# Fitting a nanobody to the helices of ParE

How does a protein grip a surface where greasy side chains sit among charged and polar ones? Burying hydrocarbon is generally favorable, but a polar group that loses its water needs a new partner. Our nanobody faces this problem on a mostly helical site of plasmid stabilization protein ParE, from Pseudomonadota.

The target's sequence: MSVTVDFTTEAIRDLSAIARYTDDTWGREQAFRYAELLNKRFVDIAEGRLFSKVLFPKYPHVRVCRCEHHYIFFMSPPESRKPVILGVLHERMNLLARLKDRL

The starting nanobody: EVQLLESGGGEVQPGGSLRLSCAASGFAVIVSIMSWYRQAPGKQREWVSEISLTGRTTYAESVKGRFTISRDNAKNTLYLQMSSLRAEDTAVYYCAKPTKPTGSKLEYHWGQGTLVTVKP

This is the structural model for those sequences.
Amino acid sequence: MSVTVDFTTEAIRDLSAIARYTDDTWGREQAFRYAELLNKRFVDIAEGRLFSKVLFPKYPHVRVCRCEHHYIFFMSPPESRKPVILGVLHERMNLLARLKDRL
Amino acid sequence: EVQLLESGGGEVQPGGSLRLSCAASGFAVIVSIMSWYRQAPGKQREWVSEISLTGRTTYAESVKGRFTISRDNAKNTLYLQMSSLRAEDTAVYYCAKPTKPTGSKLEYHWGQGTLVTVKP
């Protein structure tokens, strides 16, 4: 049983952008701490220890939870115990517009 | 709990190639600083390579152009591709994840290591 999650290509891109932004804006120490918070959330998702909800009824498999200023979108494929992170989007983004193209 | 498990070591002739793997659990490699270190018999553990939070890679001068650090986020695994191996590369290789922010005291989670032997 895995103690972590899978990532889509888009989610990886999201995470890379967050790392760059936090490092550029707040410096390396703050970027490290934010990455550790995200890691904790991903572990919580993998272990089913986190409150999450369905944001869009049309996509009932897509759940969301929060980490600081970002929403983490994920799903658990029926044939896998390993959740897949679909996106990590800043709270001020148009979440539906950004996520729709990934679903 | 953070765990790191190295594999892929072995014996190789000079000029040969090996790919080391580090299977990670308890965290996601994509959102972590990850490093490779090595320790030759009778020597201090030395830094080999690092991949930063932003994905930038850096290398010790002694391995530049011969080693490539990478990660596979689907497998949550860190790699070290080693080419043009030399006798001086013989060492136990360790995967490492820092426990504190960059610029503080060096505390790492370490794997158990995998032995690379380059025979004459």
């Amino acid at each position: 049983m895995s103690v972590t999650v899978d990532f889509t290509t888009e989610a990886i891109r999201d995470l890379s952008a967050i790392a760059r932004y936090t490092d550029d804006t707040w410096g390396r120490e703050q970027a490290f701490r934010y990455a550790e918070l995200l890691n904790k959330r991903f572990v919580d998702i993998a272990e089913g220890r986190l409150f999450s909800k369905v944001l869009f009824p049309k996509y009932p498999h897509v759940r969301v939870c929060r980490c600081e200023h970002h929403y983490i979108f994920f799903m658990s494929p029926p044939e896998s115990r390993k959740p897949v992170i679909l996106g990590v989007l800043h709270e001020r983004m148009n979440l539906l517009a950004r996520l729709k193209d990934r679903l | 709990e953070v765990q790191l498990l190295e594999s892929g070591g072995g014996e190789v002739q000079p000029g040969g190639s090996l790919r080391l793997s580090c299977a990670a659990s308890g965290f996601a490699v994509i959102v972590s600083i990850m490093s490779w270190y090595r320790q030759a018999p009778g020597k201090q553990r030395e830094w080999v390579s690092e991949i930063s939070l932003t994905g930038r890679t850096t290398y010790a001068e002694s391995v530049k152009g011969r080693f490539t650090i990478s990660r596979d986020n689907a497998k949550n695994t860190l790699y070290l591709q080693m080419s043009s191996l030399r006798a001086e590369d013989t060492a136990v290789y360790y995967c490492a994840k820092p426990t504190k922010p960059t610029g503080s005291k060096l505390e790492y989670h370490w794997g158990q290591g995998t032995l690379v032997t380059v025979k004459p």

All structures and binding effects here come from computation, not measurement, and may be mistaken. Residues are numbered sequentially along each chain, without an antibody scheme. Every edit is in the binder, whose recognition loops are CDR1, CDR2 and CDR3. Each mutant is made from and compared with the template, the best design so far.

## 1. Ala28 to Ser

What does a hydroxyl do in CDR1, when we change Ala28 to Ser?

Prediction: The edit is expected to help, and Ser28 enters the template. Like alanine, serine rests against ParE's Phe7 and makes a backbone hydrogen bond to its Asn39. Meanwhile, binder Ser32 loses its hydrogen bond to that asparagine, so the contacts do not explain the gain.

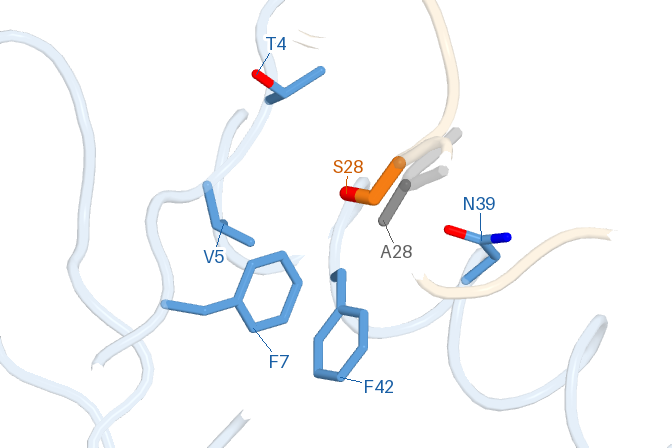
Ala28 to Ser, with the old side chain gray, the new one orange, and target residues including Phe7, Asn39 and Phe42 blue. Only one of the repeated predictions is pictured each time, with dashes for its possible hydrogen bonds; a bond that most other predictions lack is treated as absent in the text.

## 2. Phe27 to Tyr and Pro101 to Trp

What if we change Phe27 to Tyr in CDR1 and Pro101 to Trp in CDR3?

Prediction: This mutant is predicted to bind far more weakly. In the template, Phe27 only grazes ParE's Thr4, Asn39 and Val43, while Pro101 lies against ParE's Glu29, Phe32 and Arg33. The mutant cannot be placed reliably on the target, and either edit could be responsible.

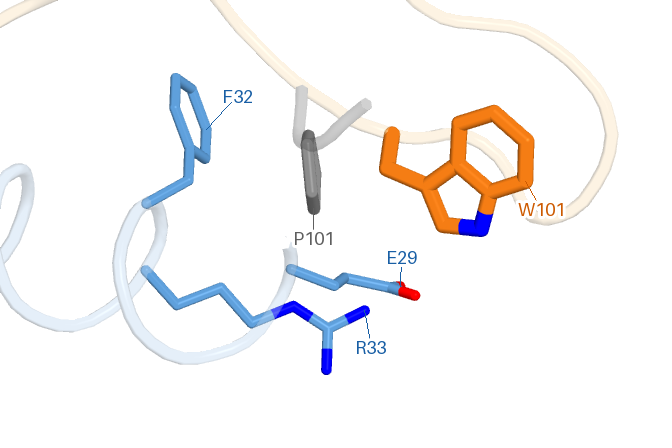
Pro101 to Trp, laid onto the template's pose, with target Glu29, Phe32 and Arg33.

## 3. Ile30 to Val and Leu53 to Phe

Suppose one side chain shrinks and another grows, with Ile30 to Val in CDR1 and Leu53 to Phe in CDR2?

Prediction: Together they are expected to hurt. Ile30 normally meets ParE's Phe7 and Ile12, and Leu53 meets ParE's Ala31 and Ala35. Valine may fall short, or phenylalanine may crowd the helix, but the mutant's pose is too uncertain to tell.

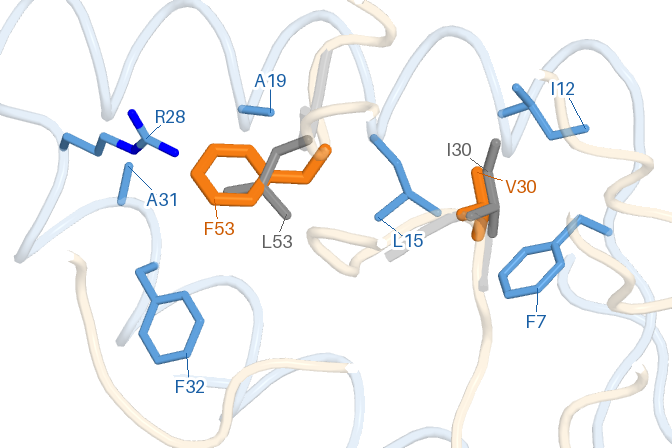
Ile30 to Val and Leu53 to Phe, with target residues including Phe7, Ile12, Ala31 and Phe32.

## 4. Leu53 to Val and Pro98 to Met

How does Leu53 to Val fare alongside Pro98 to Met in CDR3?

Prediction: Weaker binding is expected. The edits shorten the side chain facing ParE's Ala31 and Ala35 and replace the ring touching its Phe32. No dependable arrangement emerges, and the two effects cannot be separated.

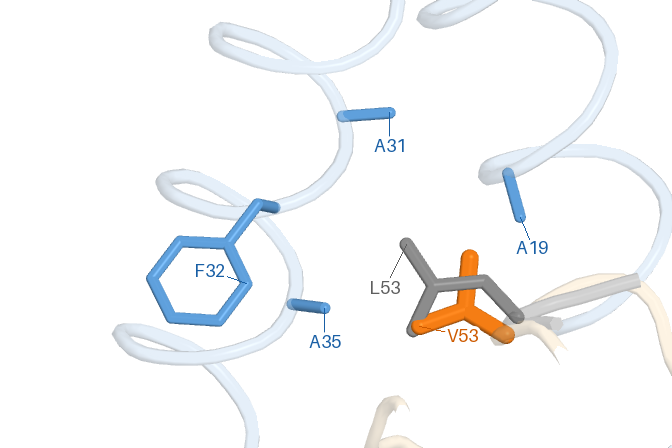
Leu53 to Val, with target Ala19, Ala31, Phe32 and Ala35.

## 5. Phe27 to Tyr

What does Phe27 to Tyr do on its own?

Prediction: It is expected to hurt badly. Phenylalanine only brushes ParE's Thr4, Asn39 and Val43, yet an added hydroxyl leaves the binding pose unresolved. Perhaps this position cannot accommodate a larger, more polar ring. The result also means we cannot blame mutant 2 on its tryptophan.

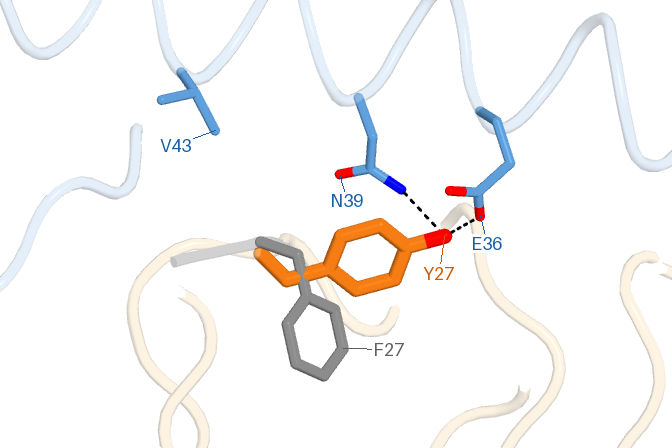
Phe27 to Tyr, with target Glu36, Asn39 and Val43.

## 6. Pro98 to Leu

What follows from changing Pro98 to Leu in CDR3?

Prediction: The mutant is predicted to bind more tightly and becomes the template. Leucine keeps proline's contact with ParE's Phe32. Elsewhere, binder Ser32 regains its hydrogen bond to target Asn39, and binder Thr102 now touches target Glu29. Leucine plausibly suits the aromatic ring while freeing the backbone to settle differently.

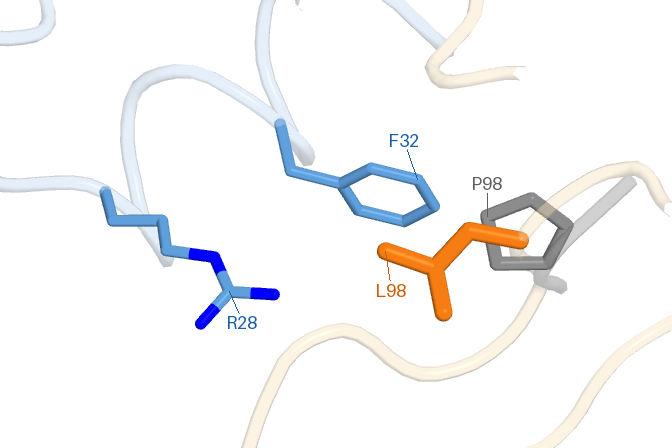
Pro98 to Leu, with target Arg28 and Phe32.

## 7. Ile30 to Thr and Leu106 to Ile

What would you expect from Ile30 to Thr in CDR1 with Leu106 to Ile in CDR3?

Prediction: Binding is predicted to be much weaker, with no trustworthy pose. The template's Ile30 sits against ParE's Phe7, Ile12 and Leu15, whereas Leu106 has no lasting target contact. A hydroxyl in that greasy patch is a natural suspect, though this pair does not isolate it.

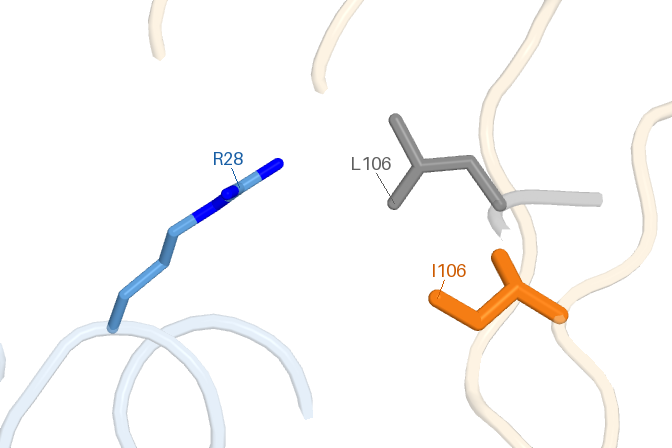
Leu106 to Ile, laid onto the template's pose, with target Arg28.

## 8. Lys100 to Arg

What happens when CDR3 keeps its charge but changes Lys100 to Arg?

Prediction: The swap is expected to hurt greatly. Lysine skims ParE's Phe32, and arginine finds no consistent partner on the target. So small a difference in contacts does not account for the loss.

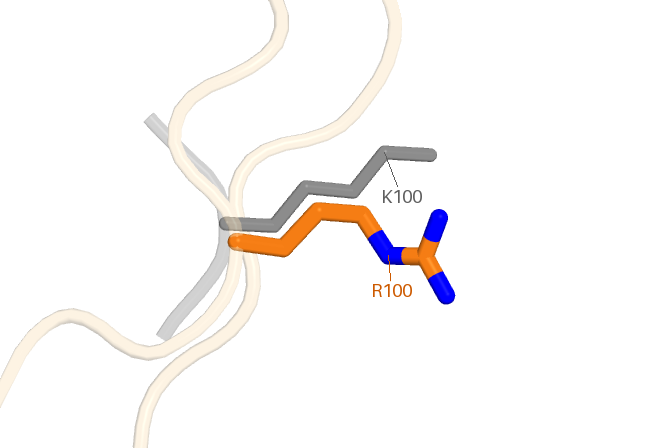
Lys100 to Arg, with no target residue near enough to be drawn.

## 9. Leu98 to Glu and Leu106 to Tyr

How does a more polar CDR3 behave, with Leu98 to Glu and Leu106 to Tyr?

Prediction: This mutant is predicted to bind more weakly. Glu98 still touches ParE's Phe32 and adds a salt bridge to its Arg28. Tyr106 hydrogen-bonds to the same arginine, where leucine had no steady partner, but binder Thr102 loses target Glu29. The new polar bonds may not repay the cost of shedding water.

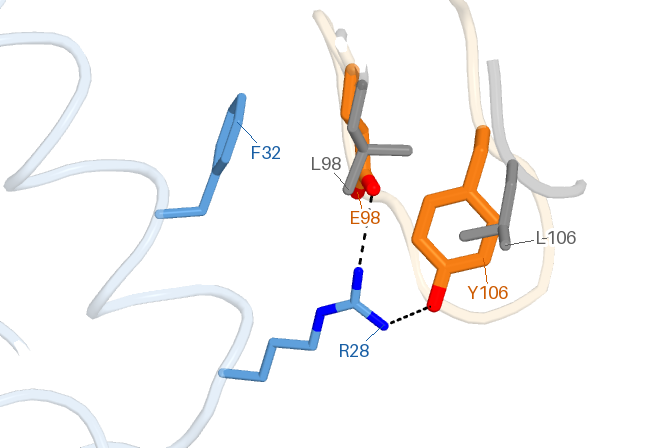
Leu98 to Glu and Leu106 to Tyr, with target Arg28 and Phe32.

## 10. Ser32 to Thr

What is the effect of an extra methyl in CDR1, from Ser32 to Thr?

Prediction: Much weaker binding is expected. Serine hydrogen-bonds to ParE's Asn39, and although threonine retains a hydroxyl, the mutant has no well-defined placement. Its branch may crowd the loop or turn that hydroxyl away.

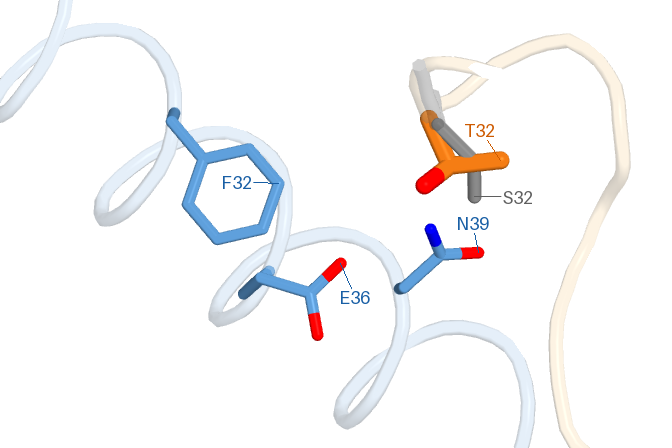
Binder Ser32 to Thr, with target Phe32, Glu36 and Asn39.

## 11. Ile30 to Asn

What if an amide replaces hydrocarbon, with Ile30 to Asn?

Prediction: The edit is expected to hurt severely. Isoleucine's fit against ParE's Phe7, Ile12 and Leu15 gives way to an uncertain pose. Those side chains offer an amide no hydrogen bonds, so the patch probably needs a nonpolar partner, consistent with mutant 7.

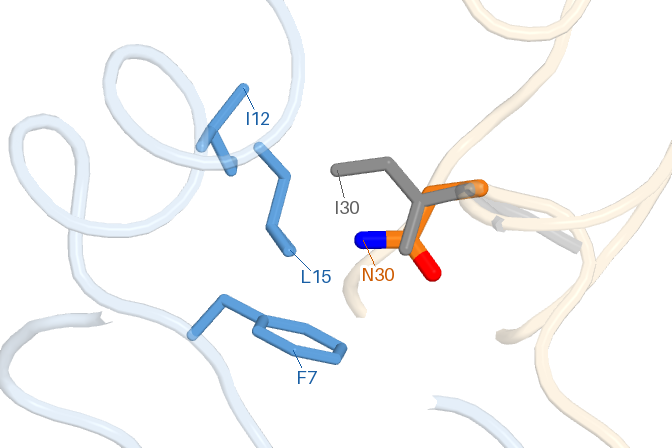
Ile30 to Asn, laid onto the template's pose, with target Phe7, Ile12 and Leu15.

## 12. Leu106 to Arg

How does CDR3 respond to the added charge of Leu106 to Arg?

Prediction: The mutant is predicted to bind far more weakly. Leucine has no regular target contact to lose, and the arginine mutant cannot be positioned with confidence. Repulsion from ParE's Arg28 is conceivable, but the uncharged replacements here also appear in poorer mutants, albeit with other edits. The contacts leave the cause open.

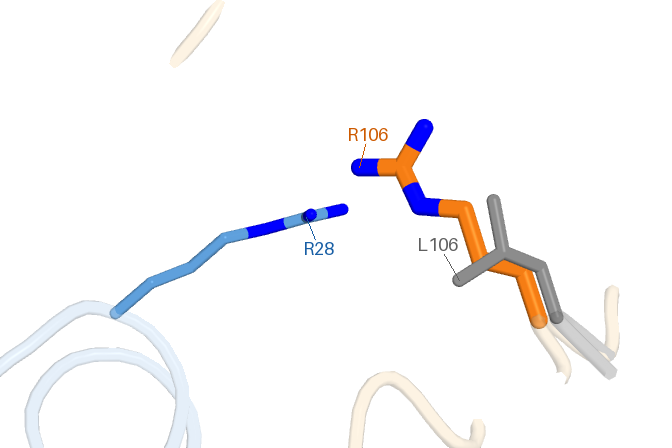
Leu106 to Arg, laid onto the template's pose, with target Arg28.

## 13. Leu98 to Pro and Pro101 to Glu

Where do we land by returning Leu98 to Pro and changing Pro101 to Glu?

Prediction: The pair is expected to hurt a great deal. Position 98 stays against ParE's Phe32, but position 101 leaves that ring for target Glu29, bringing negative charges together. Binder Ile30, Ser32 and Thr102 also lose their respective contacts with target Leu15, Asn39 and Glu29. Repulsion probably adds to the cost of undoing a favorable edit.

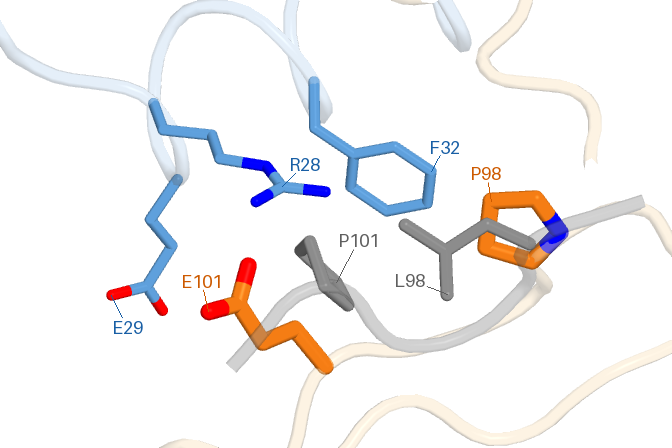
Leu98 to Pro and Pro101 to Glu, with target Arg28, Glu29 and Phe32.

## 14. Ser28 to Ile and Thr54 to Val

What comes of trading hydroxyls for hydrocarbon, with Ser28 to Ile in CDR1 and Thr54 to Val in CDR2?

Prediction: Tighter binding is expected, and both edits join the template. Ile28 keeps serine's contact with ParE's Phe7 and the backbone hydrogen bond to its Asn39, and now also nestles against target Asn39, Phe42 and Val43. Val54 meets ParE's Ala19 and Arg20, as threonine does.

Elsewhere, Ala74 in the binder's framework gains a backbone hydrogen bond to target Lys82. Binder Ile30 and Val31 lose target Leu15, and binder Leu53 loses target Ala31. Fuller nonpolar packing at position 28 is an appealing explanation, but neither edit is tested alone.

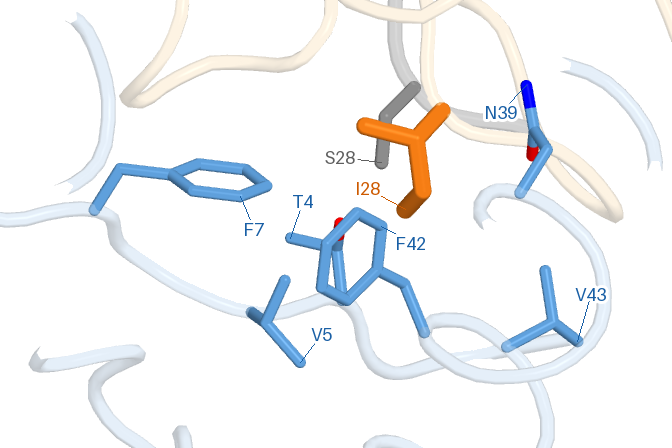
Ser28 to Ile, with target residues including Phe7, Asn39, Phe42 and Val43.

## 15. Lys97 to Ser

What if CDR3 exchanges a long charged side chain for a short neutral one, Lys97 to Ser?

Prediction: This mutant is predicted to bind much more weakly. Lysine forms a salt bridge with ParE's Glu36, and without it no convincing pose is found. Serine has neither the charge nor the reach to substitute, which suggests that the bridge matters.

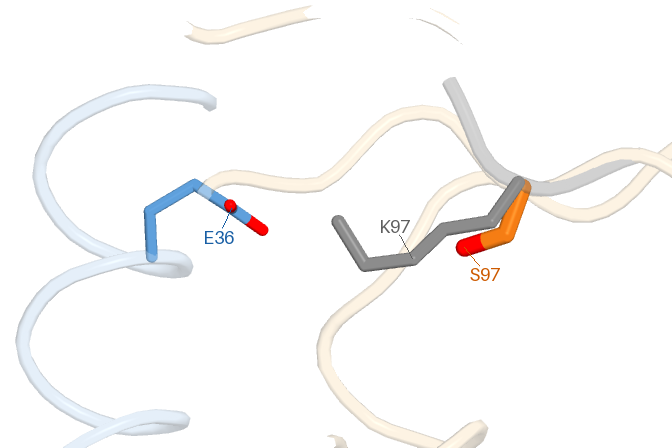
Lys97 to Ser, laid onto the template's pose, with target Glu36.

## 16. Phe27 to Trp

What does a larger aromatic group bring to CDR1, with Phe27 to Trp?

Prediction: It is expected to hurt substantially. Where phenylalanine lightly touches ParE's Asn39 and Val43, tryptophan presses against its Glu36 and Asn39, and binder Ile28 gains contact with target Thr4. Those added contacts do not explain the loss. As with tyrosine, a larger and more polar ring may fit the loop poorly.

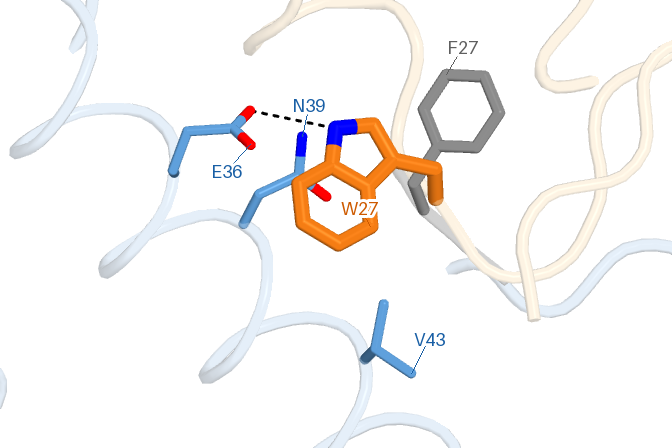
Phe27 to Trp, with target Glu36, Asn39 and Val43.

## What does ParE want from a binder?

The best design overall is mutant 14, which is predicted to bind far more tightly than the start and has a confidently modelled interface. Its net edits are Ala28 to Ile, Thr54 to Val and Pro98 to Leu.

Its sequence: EVQLLESGGGEVQPGGSLRLSCAASGFIVIVSIMSWYRQAPGKQREWVSEISLVGRTTYAESVKGRFTISRDNAKNTLYLQMSSLRAEDTAVYYCAKLTKPTGSKLEYHWGQGTLVTVKP

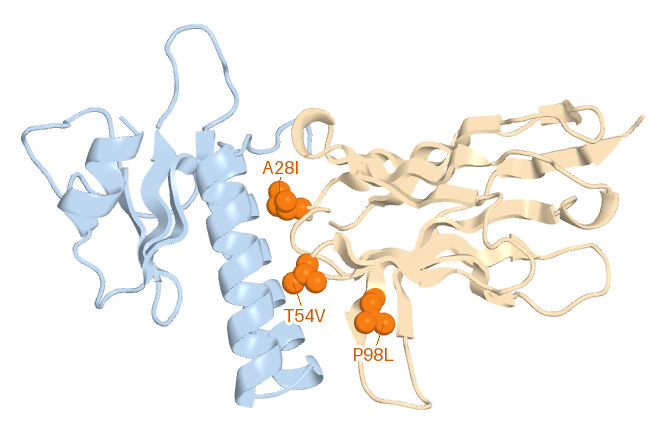
The whole final complex, with ParE pale blue, the binder pale orange, and side chains that differ from the start as orange spheres.

The predictions favor nonpolar side chains across all three loops. In CDR1, Ile28, Ile30 and Val31 together cover ParE's Phe7, Ile12, Ala35, Phe42 and Val43. In CDR2, Leu53 meets target Ala35, and Val54 meets target Ala19 and Arg20. In CDR3, Leu98 and Pro101 share target Phe32.

They also favor keeping specific polar partners. ParE's Asn39 hydrogen-bonds with the binder's small Ser32 and with its backbone at positions 28 and 31. The binder's positive Lys97 pairs with target Glu36, and its Ala74 makes a backbone hydrogen bond to target Lys82.

The predictions argue against polar side chains at binder position 30, branching at 32, larger rings at 27, removing the charge at 97 and, less certainly, an acid at 101. They favor retaining the binder's Phe27, Lys100 and Leu106 even though these hardly engage the target, so a residue with little contact should not be assumed free to change.